The target is an ANTAR domain-containing protein.

Target sequence: MVAVTLTCSDPAPSQLTAEAVTDLIWVHSRHEDRVEHIRTRVDLNCYRIAAAIIADTPDAATMNLRHVCERALQQAPALRGWCLALT

Starting nanobody, numbered sequentially along the chain: EVQLVESGGGLVQPGGSLTLSCAASGFFFSKSIMAWYRQAPGKKRELVAGIILMGKTSYMDSVKGRFTISRDNAKNSVYLQMNSLRAEDTAVYYCAAIRRWGDRATSYWGQGTLVTVSS

The predicted pose of the binder on its target:
């Protein structure tokens, strides 16, 4: 399992449920991203996304997860105002 | 058994409009993420639009403002309204369903419907 965090600047936009965030990540997962499992935790101004990704190294898996999340951030209006946290 | 059947494809002139439909059966449609993908010749299949359980949507940048995805849970159907069509929208369009099982998901695909945008 590797993880990334989405954060927002204050004031926060409306927060999605963990289920909705997970669904949006699945929609933006491509076959070649090799995502096997996703779960999300919602905290104040924070989405913590954990995924099992088949890759050669944990760093490669993390980069794949970051790429999926970047697509979702770019394309889903419900994620407007959110960004990937720095590592 | 899961079945997804697309319809509504065809030939249309640039600037025209087309509505794609996808009829779903064999699963709990209202509990599935629905999406439209497309694949042009020689290109990878790409997400066009998605709609999740709560009705939130996603669109690829090149179709924002022109395409609208919607779902009708009573009819087990998902739609793609395509307006202001361009030649680059020419592709086979696929309906897809993504059903979550805990932390996992399974994807189901239709056979596709061809959309051709040309003069």
């Amino acid at each position: 399992m590797v993880a990334v965090t989405l954060t927002c600047s204050d004031p926060a936009p409306s927060q999605l449920t963990a289920e909705a965030v997970t669904d949006l990540i699945w929609v933006h997962s491509r076959h070649e991203d090799r995502v096997e499992h996703i779960r999300t935790r919602v905290d104040l101004n924070c989405y913590r996304i954990a995924a099992a990704i088949i890759a050669d190294t944990p760093d490669a898996a993390t980069m794949n997860l970051r790429h999926v999340c970047e697509r979702a951030l770019q394309q889903a209006p419900a994620l407007r105002g959110w960004c990937l946290a720095l590592t | 058994e899961v079945q997804l059947v697309e319809s509504g494809g065809g030939l249309v002139q640039p600037g025209g409009s087309l509505t794609l439909s996808c009829a779903a059966s064999g699963f709990f449609f209202s509990k599935s993420i629905m999406a439209w993908y497309r694949q042009a010749p020689g290109k990878k299949r790409e997400l066009v639009a998605g709609i999740i359980l709560m009705g939130k949507t996603s669109y690829m940048d090149s179709v924002k403002g022109r395409f609208t995805i919607s779902r009708d849970n009573a009819k087990n159907s998902v739609y793609l309204q395509m307006n202001s069509l361009r030649a680059e929208d020419t592709a086979v369009y696929y309906c897809a369903a993504i059903r979550r099982w805990g932390d996992r998901a399974t994807s189901y695909w239709g056979q596709g419907t061809l959309v051709t945008v040309s003069s």

Every structure and binding effect here is computed, not measured.

Step 1 makes Ile98Leu in CDR3 of the starting binder, which serves as the template. Ile98 rests against the target's Trp26. When you put Ile98Leu into the binder, predicted affinity for the target falls sharply. The variant has no reliable pose, so its contacts are unknown. Leucine is the same size as isoleucine but branches further from the backbone, which suggests that the fit against the tryptophan depends on shape.

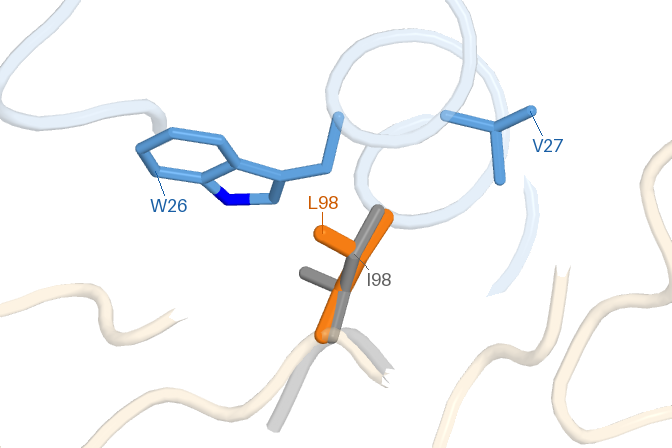
Ile98Leu laid onto the template's pose, with the old side chain in gray, the new one in orange and target residues Trp26 and Val27 in blue. In every panel, a dashed line is a polar contact in that particular model; the text counts only contacts that most of the models share.

Step 2 is Ser58Glu, in CDR2. Ser58 hydrogen-bonds to target His28 and sits against both that residue and Ala76. With Ser58Glu in place, predicted binding falls, and the edit is dropped. No dependable complex emerges. A longer, charged side chain may be unable to reproduce the short-range bond that the serine makes.

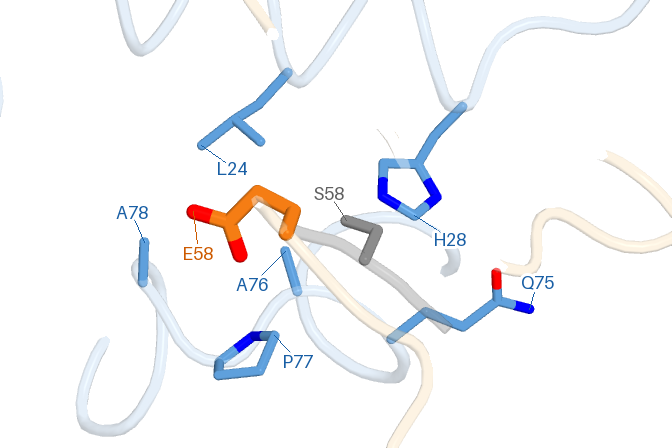
Ser58Glu among target residues Leu24, His28, Gln75 and Ala76.

Step 3 is Ile52Leu, also in CDR2. Ile52 lies on a target helix, touching Ala20, Asp23 and Leu24. The prediction for Ile52Leu reads: probably a much worse binder. The template stands, and the variant's placement is uncertain. Since the side chain stays hydrophobic, the likely problem is that its altered branching fits the helix surface poorly.

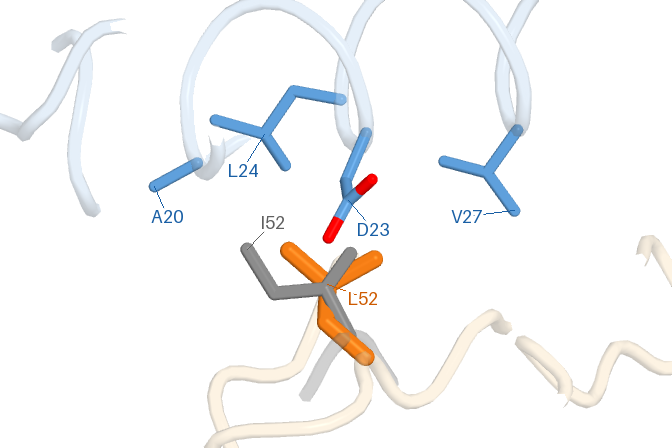
Ile52Leu beside target residues Ala20, Asp23, Leu24 and Val27.

Step 4, Ser58Ala, removes the hydroxyl from the binder serine that contacts target His28 and Ala76. For binding to the target, Ser58Ala is predicted to be detrimental, so serine stays. There is no trustworthy pose to inspect. Alanine should fit wherever serine does, which points to the lost hydrogen bond with His28 as the probable cost.

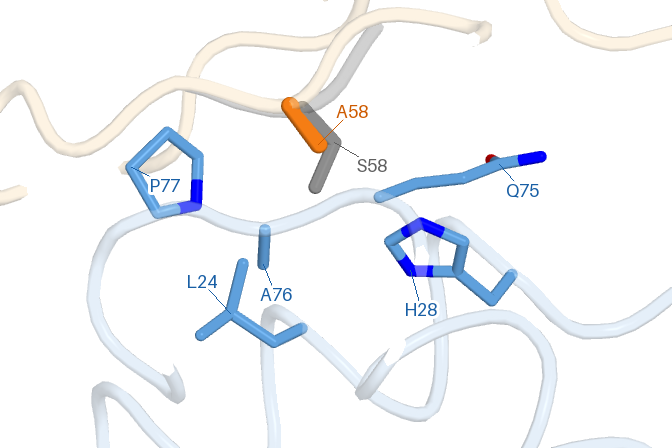
Ser58Ala with target residues Leu24, His28, Gln75 and Ala76.

Step 5 is Arg100Ser, in CDR3. Arg100 forms salt bridges with target Glu19 and Asp23 and lies along Thr22, Asp23 and Trp26. When you put Arg100Ser into the binder, computed affinity drops steeply, and the edit is discarded. The modelled binding mode is unresolved. Serine presumably lacks both the charge to pair with the acidic residues and the length to cover their neighbours.

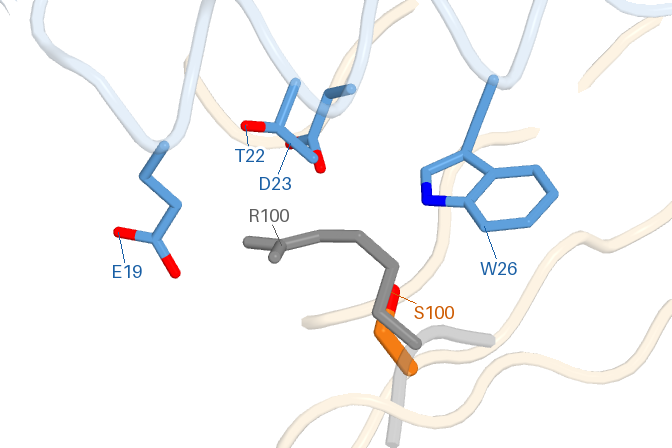
Arg100Ser overlaid on the template's pose, near target Glu19, Thr22, Asp23 and Trp26.

Step 6, Arg100Tyr, puts an aromatic ring in place of the same arginine, the partner of target Glu19 and Asp23. With Arg100Tyr in place, modelled binding falls a long way, and arginine stays. Again no firm pose is found. Neither a small nor a large neutral residue substitutes, so this acidic patch seems to need positive charge on a long, flexible chain.

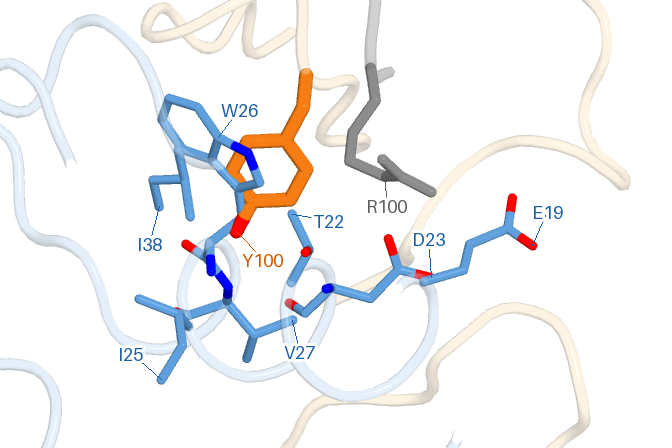
Arg100Tyr overlaid on the template's pose, with target residues including Glu19, Thr22, Asp23 and Trp26.

Step 7 is Arg104Tyr, in CDR3, where the arginine leans on His37 in a target strand. The computed verdict on Arg104Tyr: probably a worse binder. It is not kept, and its contacts cannot be assigned with confidence. A rigid ring may settle against the histidine less easily than a flexible arginine does.

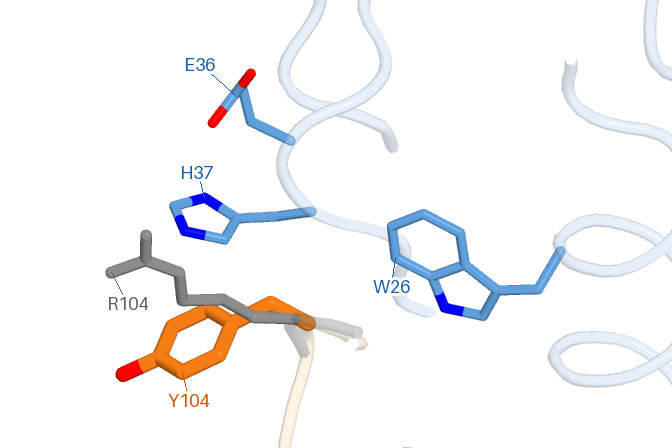
Arg104Tyr near target residues Trp26, Glu36 and His37.

Step 8 is Gly50Met, in CDR2. Gly50 only grazes target Val27. For binding to the target, Gly50Met is predicted to be severely detrimental, and the template is unchanged. The variant finds no convincing position on the target. Glycine may be what lets the helix approach closely, in which case a methionine would get in the way.

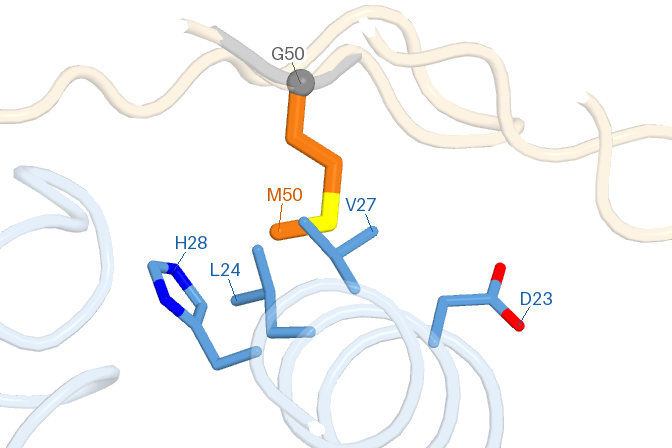
Gly50Met laid onto the template's pose, facing target Asp23, Leu24, Val27 and His28.

Step 9, Ile52Thr, returns to the binder isoleucine that covers target Ala20, Asp23 and Leu24. When you put Ile52Thr into the binder, expected affinity falls heavily, so isoleucine stays. The pose is too uncertain to read. Threonine keeps the branching near the backbone but is smaller and polar. Taken with the leucine result, this suggests that the site needs both isoleucine's shape and its hydrophobic bulk.

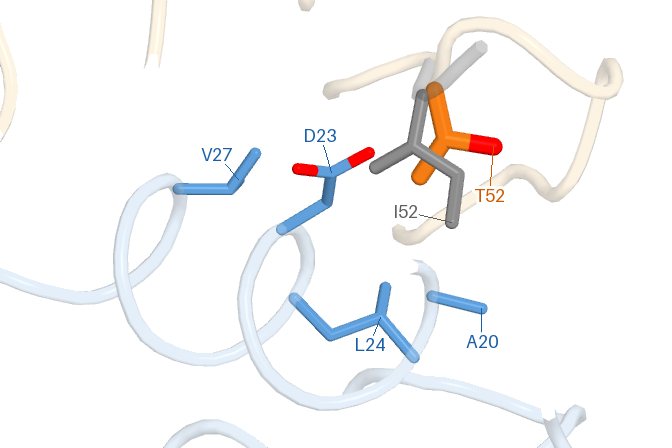
Ile52Thr laid onto the template's pose, beside target Ala20, Asp23, Leu24 and Val27.

Step 10 is Lys56Leu, in CDR2. Lys56 touches target Ala78. With Lys56Leu in place, predicted binding rises, and this variant becomes the template. Leu56 keeps the contact with Ala78 and also reaches target Leu16. Both partners are nonpolar, so a leucine probably suits them better than a side chain ending in a charge.

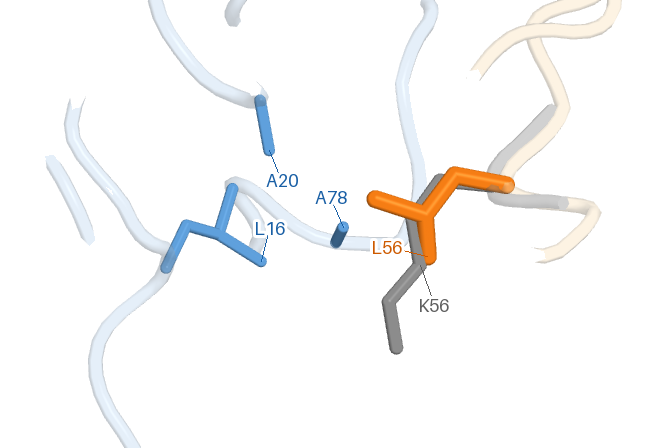
Lys56Leu with target residues Leu16, Ala20 and Ala78.

Step 11 is Asp103Glu, in CDR3. In the current template, Asp103 contacts target His37 and Arg39, forms a salt bridge with Arg39 and shares a backbone-to-backbone hydrogen bond with target Ile38. The prediction for Asp103Glu reads: probably a neutral change. The template keeps aspartate. Glu103 makes all the same contacts, so the extra methylene appears to be accommodated without adding anything.

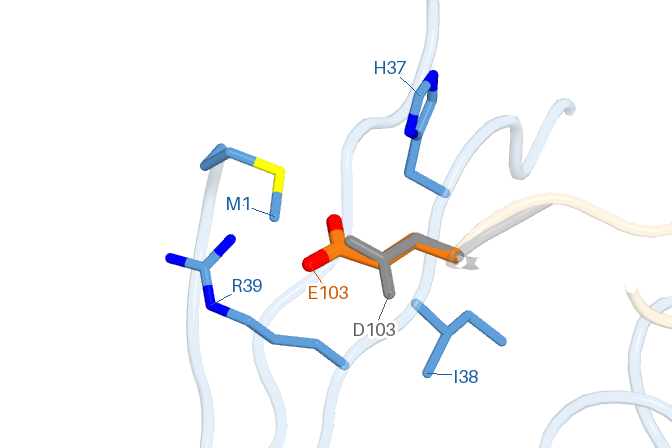
Asp103Glu alongside target residues His37, Ile38 and Arg39.

Step 12 is Met54Val, in CDR2, where the methionine has no lasting contact with the target. For binding to the target, Met54Val is predicted to be beneficial, and it joins Lys56Leu in the template. Val54 just brushes target Ala20, while the binder's framework Tyr37 loses its hydrogen bond to the backbone of target Val27. These contacts do not explain the gain, though a less flexible side chain might help the loop settle.

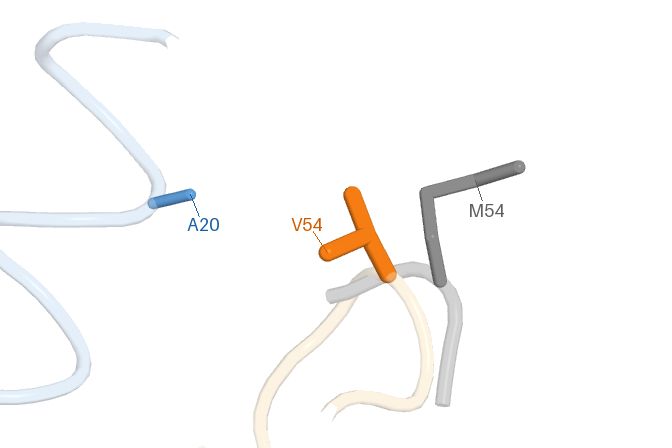
Met54Val near target residue Ala20.

Step 13 is Leu53Ser, next door in CDR2. Leu53 makes only glancing contact with target Asp23. When you put Leu53Ser into the binder, modelled affinity rises, and the edit is carried into the template. Ser53 touches Asp23 just as lightly, and binder Ile33 loses its contact with target Val27. The contacts give no clear reason for the improvement. A small polar residue may simply be more comfortable than leucine beside a carboxylate.

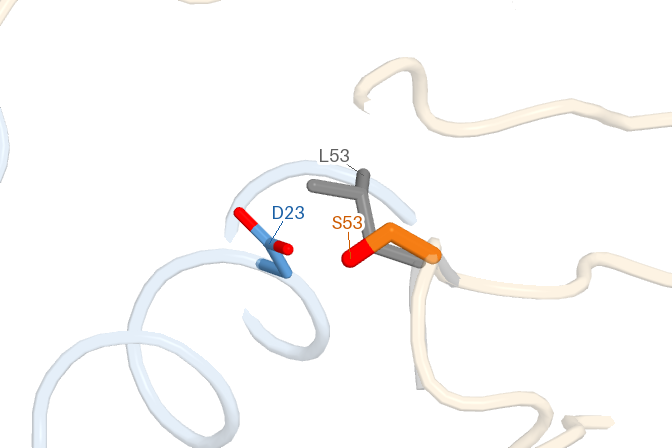
Leu53Ser near target residue Asp23.

Step 14 is Trp101Phe, in CDR3. Trp101 does not consistently touch the target. With Trp101Phe in place, predicted binding stays about level, and the template keeps tryptophan. Phe101 finds no steady partner either, which is probably why the size of the ring matters little.

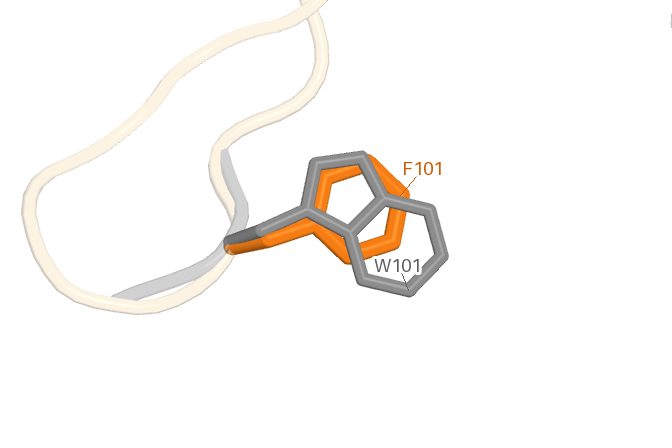
Trp101Phe, with no target residue close enough to be drawn.

Step 15 is Asp103Gly. Binder Asp103 now lies against target Arg39, pairs with its charge and retains the backbone hydrogen bond to target Ile38. The computed verdict on Asp103Gly: probably a neutral change. It is not adopted. Gly103 keeps the backbone bond, but the Arg39 interactions disappear and binder Arg104 no longer rests on target His37. With glutamate and glycine both tolerated, this position likely contributes mainly through its backbone.

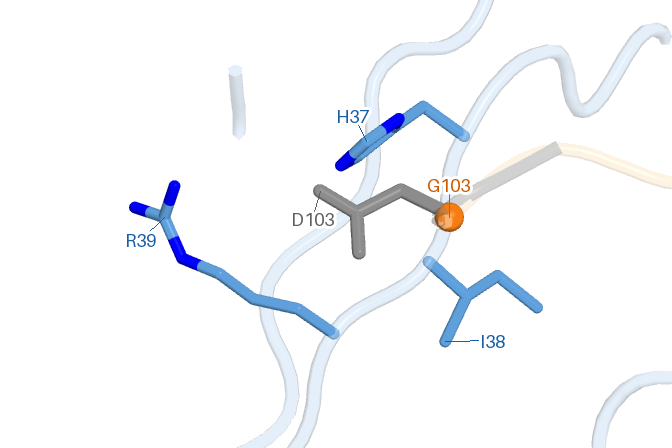
Asp103Gly alongside target residues His37, Ile38 and Arg39.

Step 16 is Ser58Arg. In this template, Ser58 hydrogen-bonds to target His28 and nestles against target Gln75 and Ala76. For binding to the target, Ser58Arg is predicted to be strongly detrimental, and it is set aside. No credible pose results. Arginine probably overfills the site, and the three replacements together suggest a need for both small size and a hydroxyl.

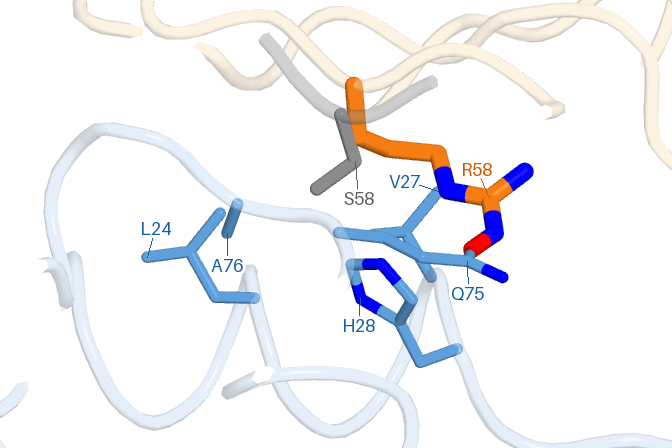
Ser58Arg among target residues Leu24, Val27, His28, Gln75 and Ala76.

Step 17 is Ile33Lys, in CDR1. Ile33 sits against target Asp23. When you put Ile33Lys into the binder, predicted affinity falls sharply, and isoleucine stays. Yet Lys33 forms a salt bridge with Asp23 and touches target Trp26 and Val27 as well, while binder Leu56 gains contact with target Leu24. The added contacts do not account for the loss. One possibility is that stripping water from the lysine's charge costs more than the salt bridge returns.

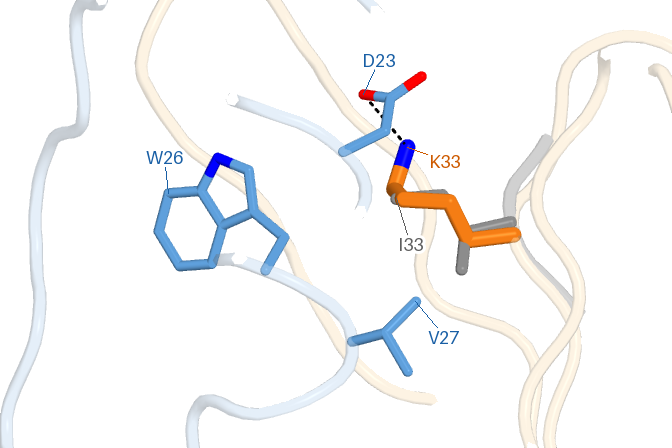
Ile33Lys with target residues Asp23, Trp26 and Val27.

Step 18, Gly50Val, adds a branched side chain where the binder's glycine skims target Val27. With Gly50Val in place, computed binding falls steeply, so glycine is retained. Val50 presses on Val27, and binder Ile33 regains its contact there. Binder Ser58 trades its packing against target Gln75 for a hydrogen bond to that residue's backbone. These shifts do not explain the drop by themselves, but the similar result with methionine suggests that bulk here disturbs how the helix seats.

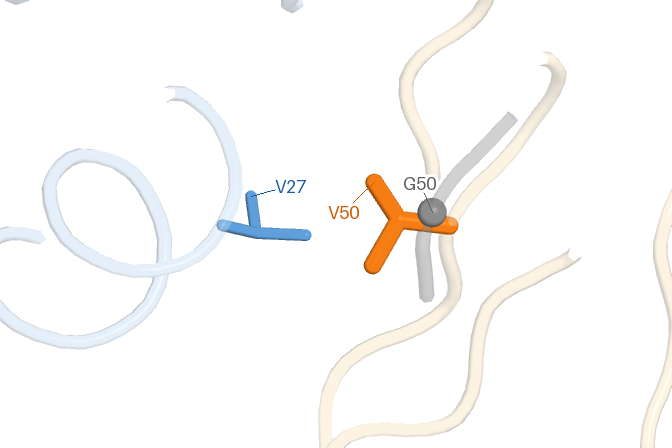
Gly50Val facing target residue Val27.

The best design of the series is the template carrying Leu53Ser+Met54Val+Lys56Leu. It is predicted to bind far better than the starting nanobody, and its interface is modelled with confidence.

Final sequence: EVQLVESGGGLVQPGGSLTLSCAASGFFFSKSIMAWYRQAPGKKRELVAGIISVGLTSYMDSVKGRFTISRDNAKNSVYLQMNSLRAEDTAVYYCAAIRRWGDRATSYWGQGTLVTVSS

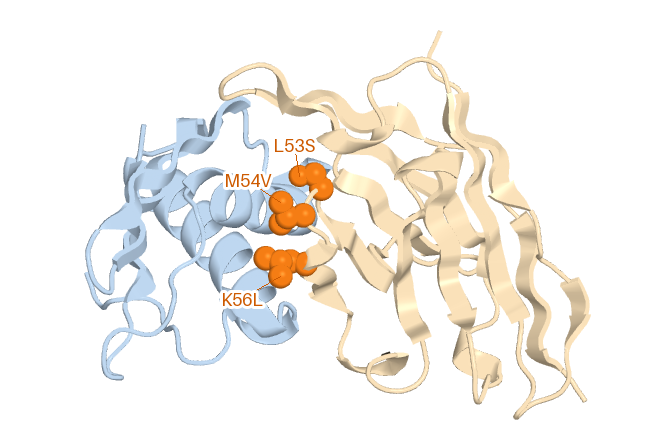
The whole final complex, with the target in pale blue, the binder in pale orange and the side chains that differ from the start as orange spheres.

The predictions favor a binder that closely fits the target's helical face from Glu19 to His28. On the binder, that means isoleucine at 52 against target Ala20, Asp23 and Leu24, isoleucine at 98 against target Trp26, and a long, positive arginine at 100 to pair with target Asp23. They also favor serine at 58 for its hydrogen bond to target His28, glycine at 50, isoleucine over lysine at 33, and arginine over tyrosine at 104 beside target His37.

Around that core, the preferred binder residues are a hydrophobic leucine at 56, facing target Leu16 and Ala78, and the smaller serine and valine at 53 and 54. Binder position 103 tolerates glutamate or glycine, both of which keep the backbone bond to target Ile38, and 101 accepts a smaller ring. Binder Leu47, Tyr59, Asp61, Lys64 and Ala105 also contact the target in the model, but their preferences are untested. The predictions argue against adding bulk at 50, changing the branching at 52 or 98, replacing the serine at 58, removing the charge at 100 or introducing a lysine at 33, even when an edit appears to add contacts.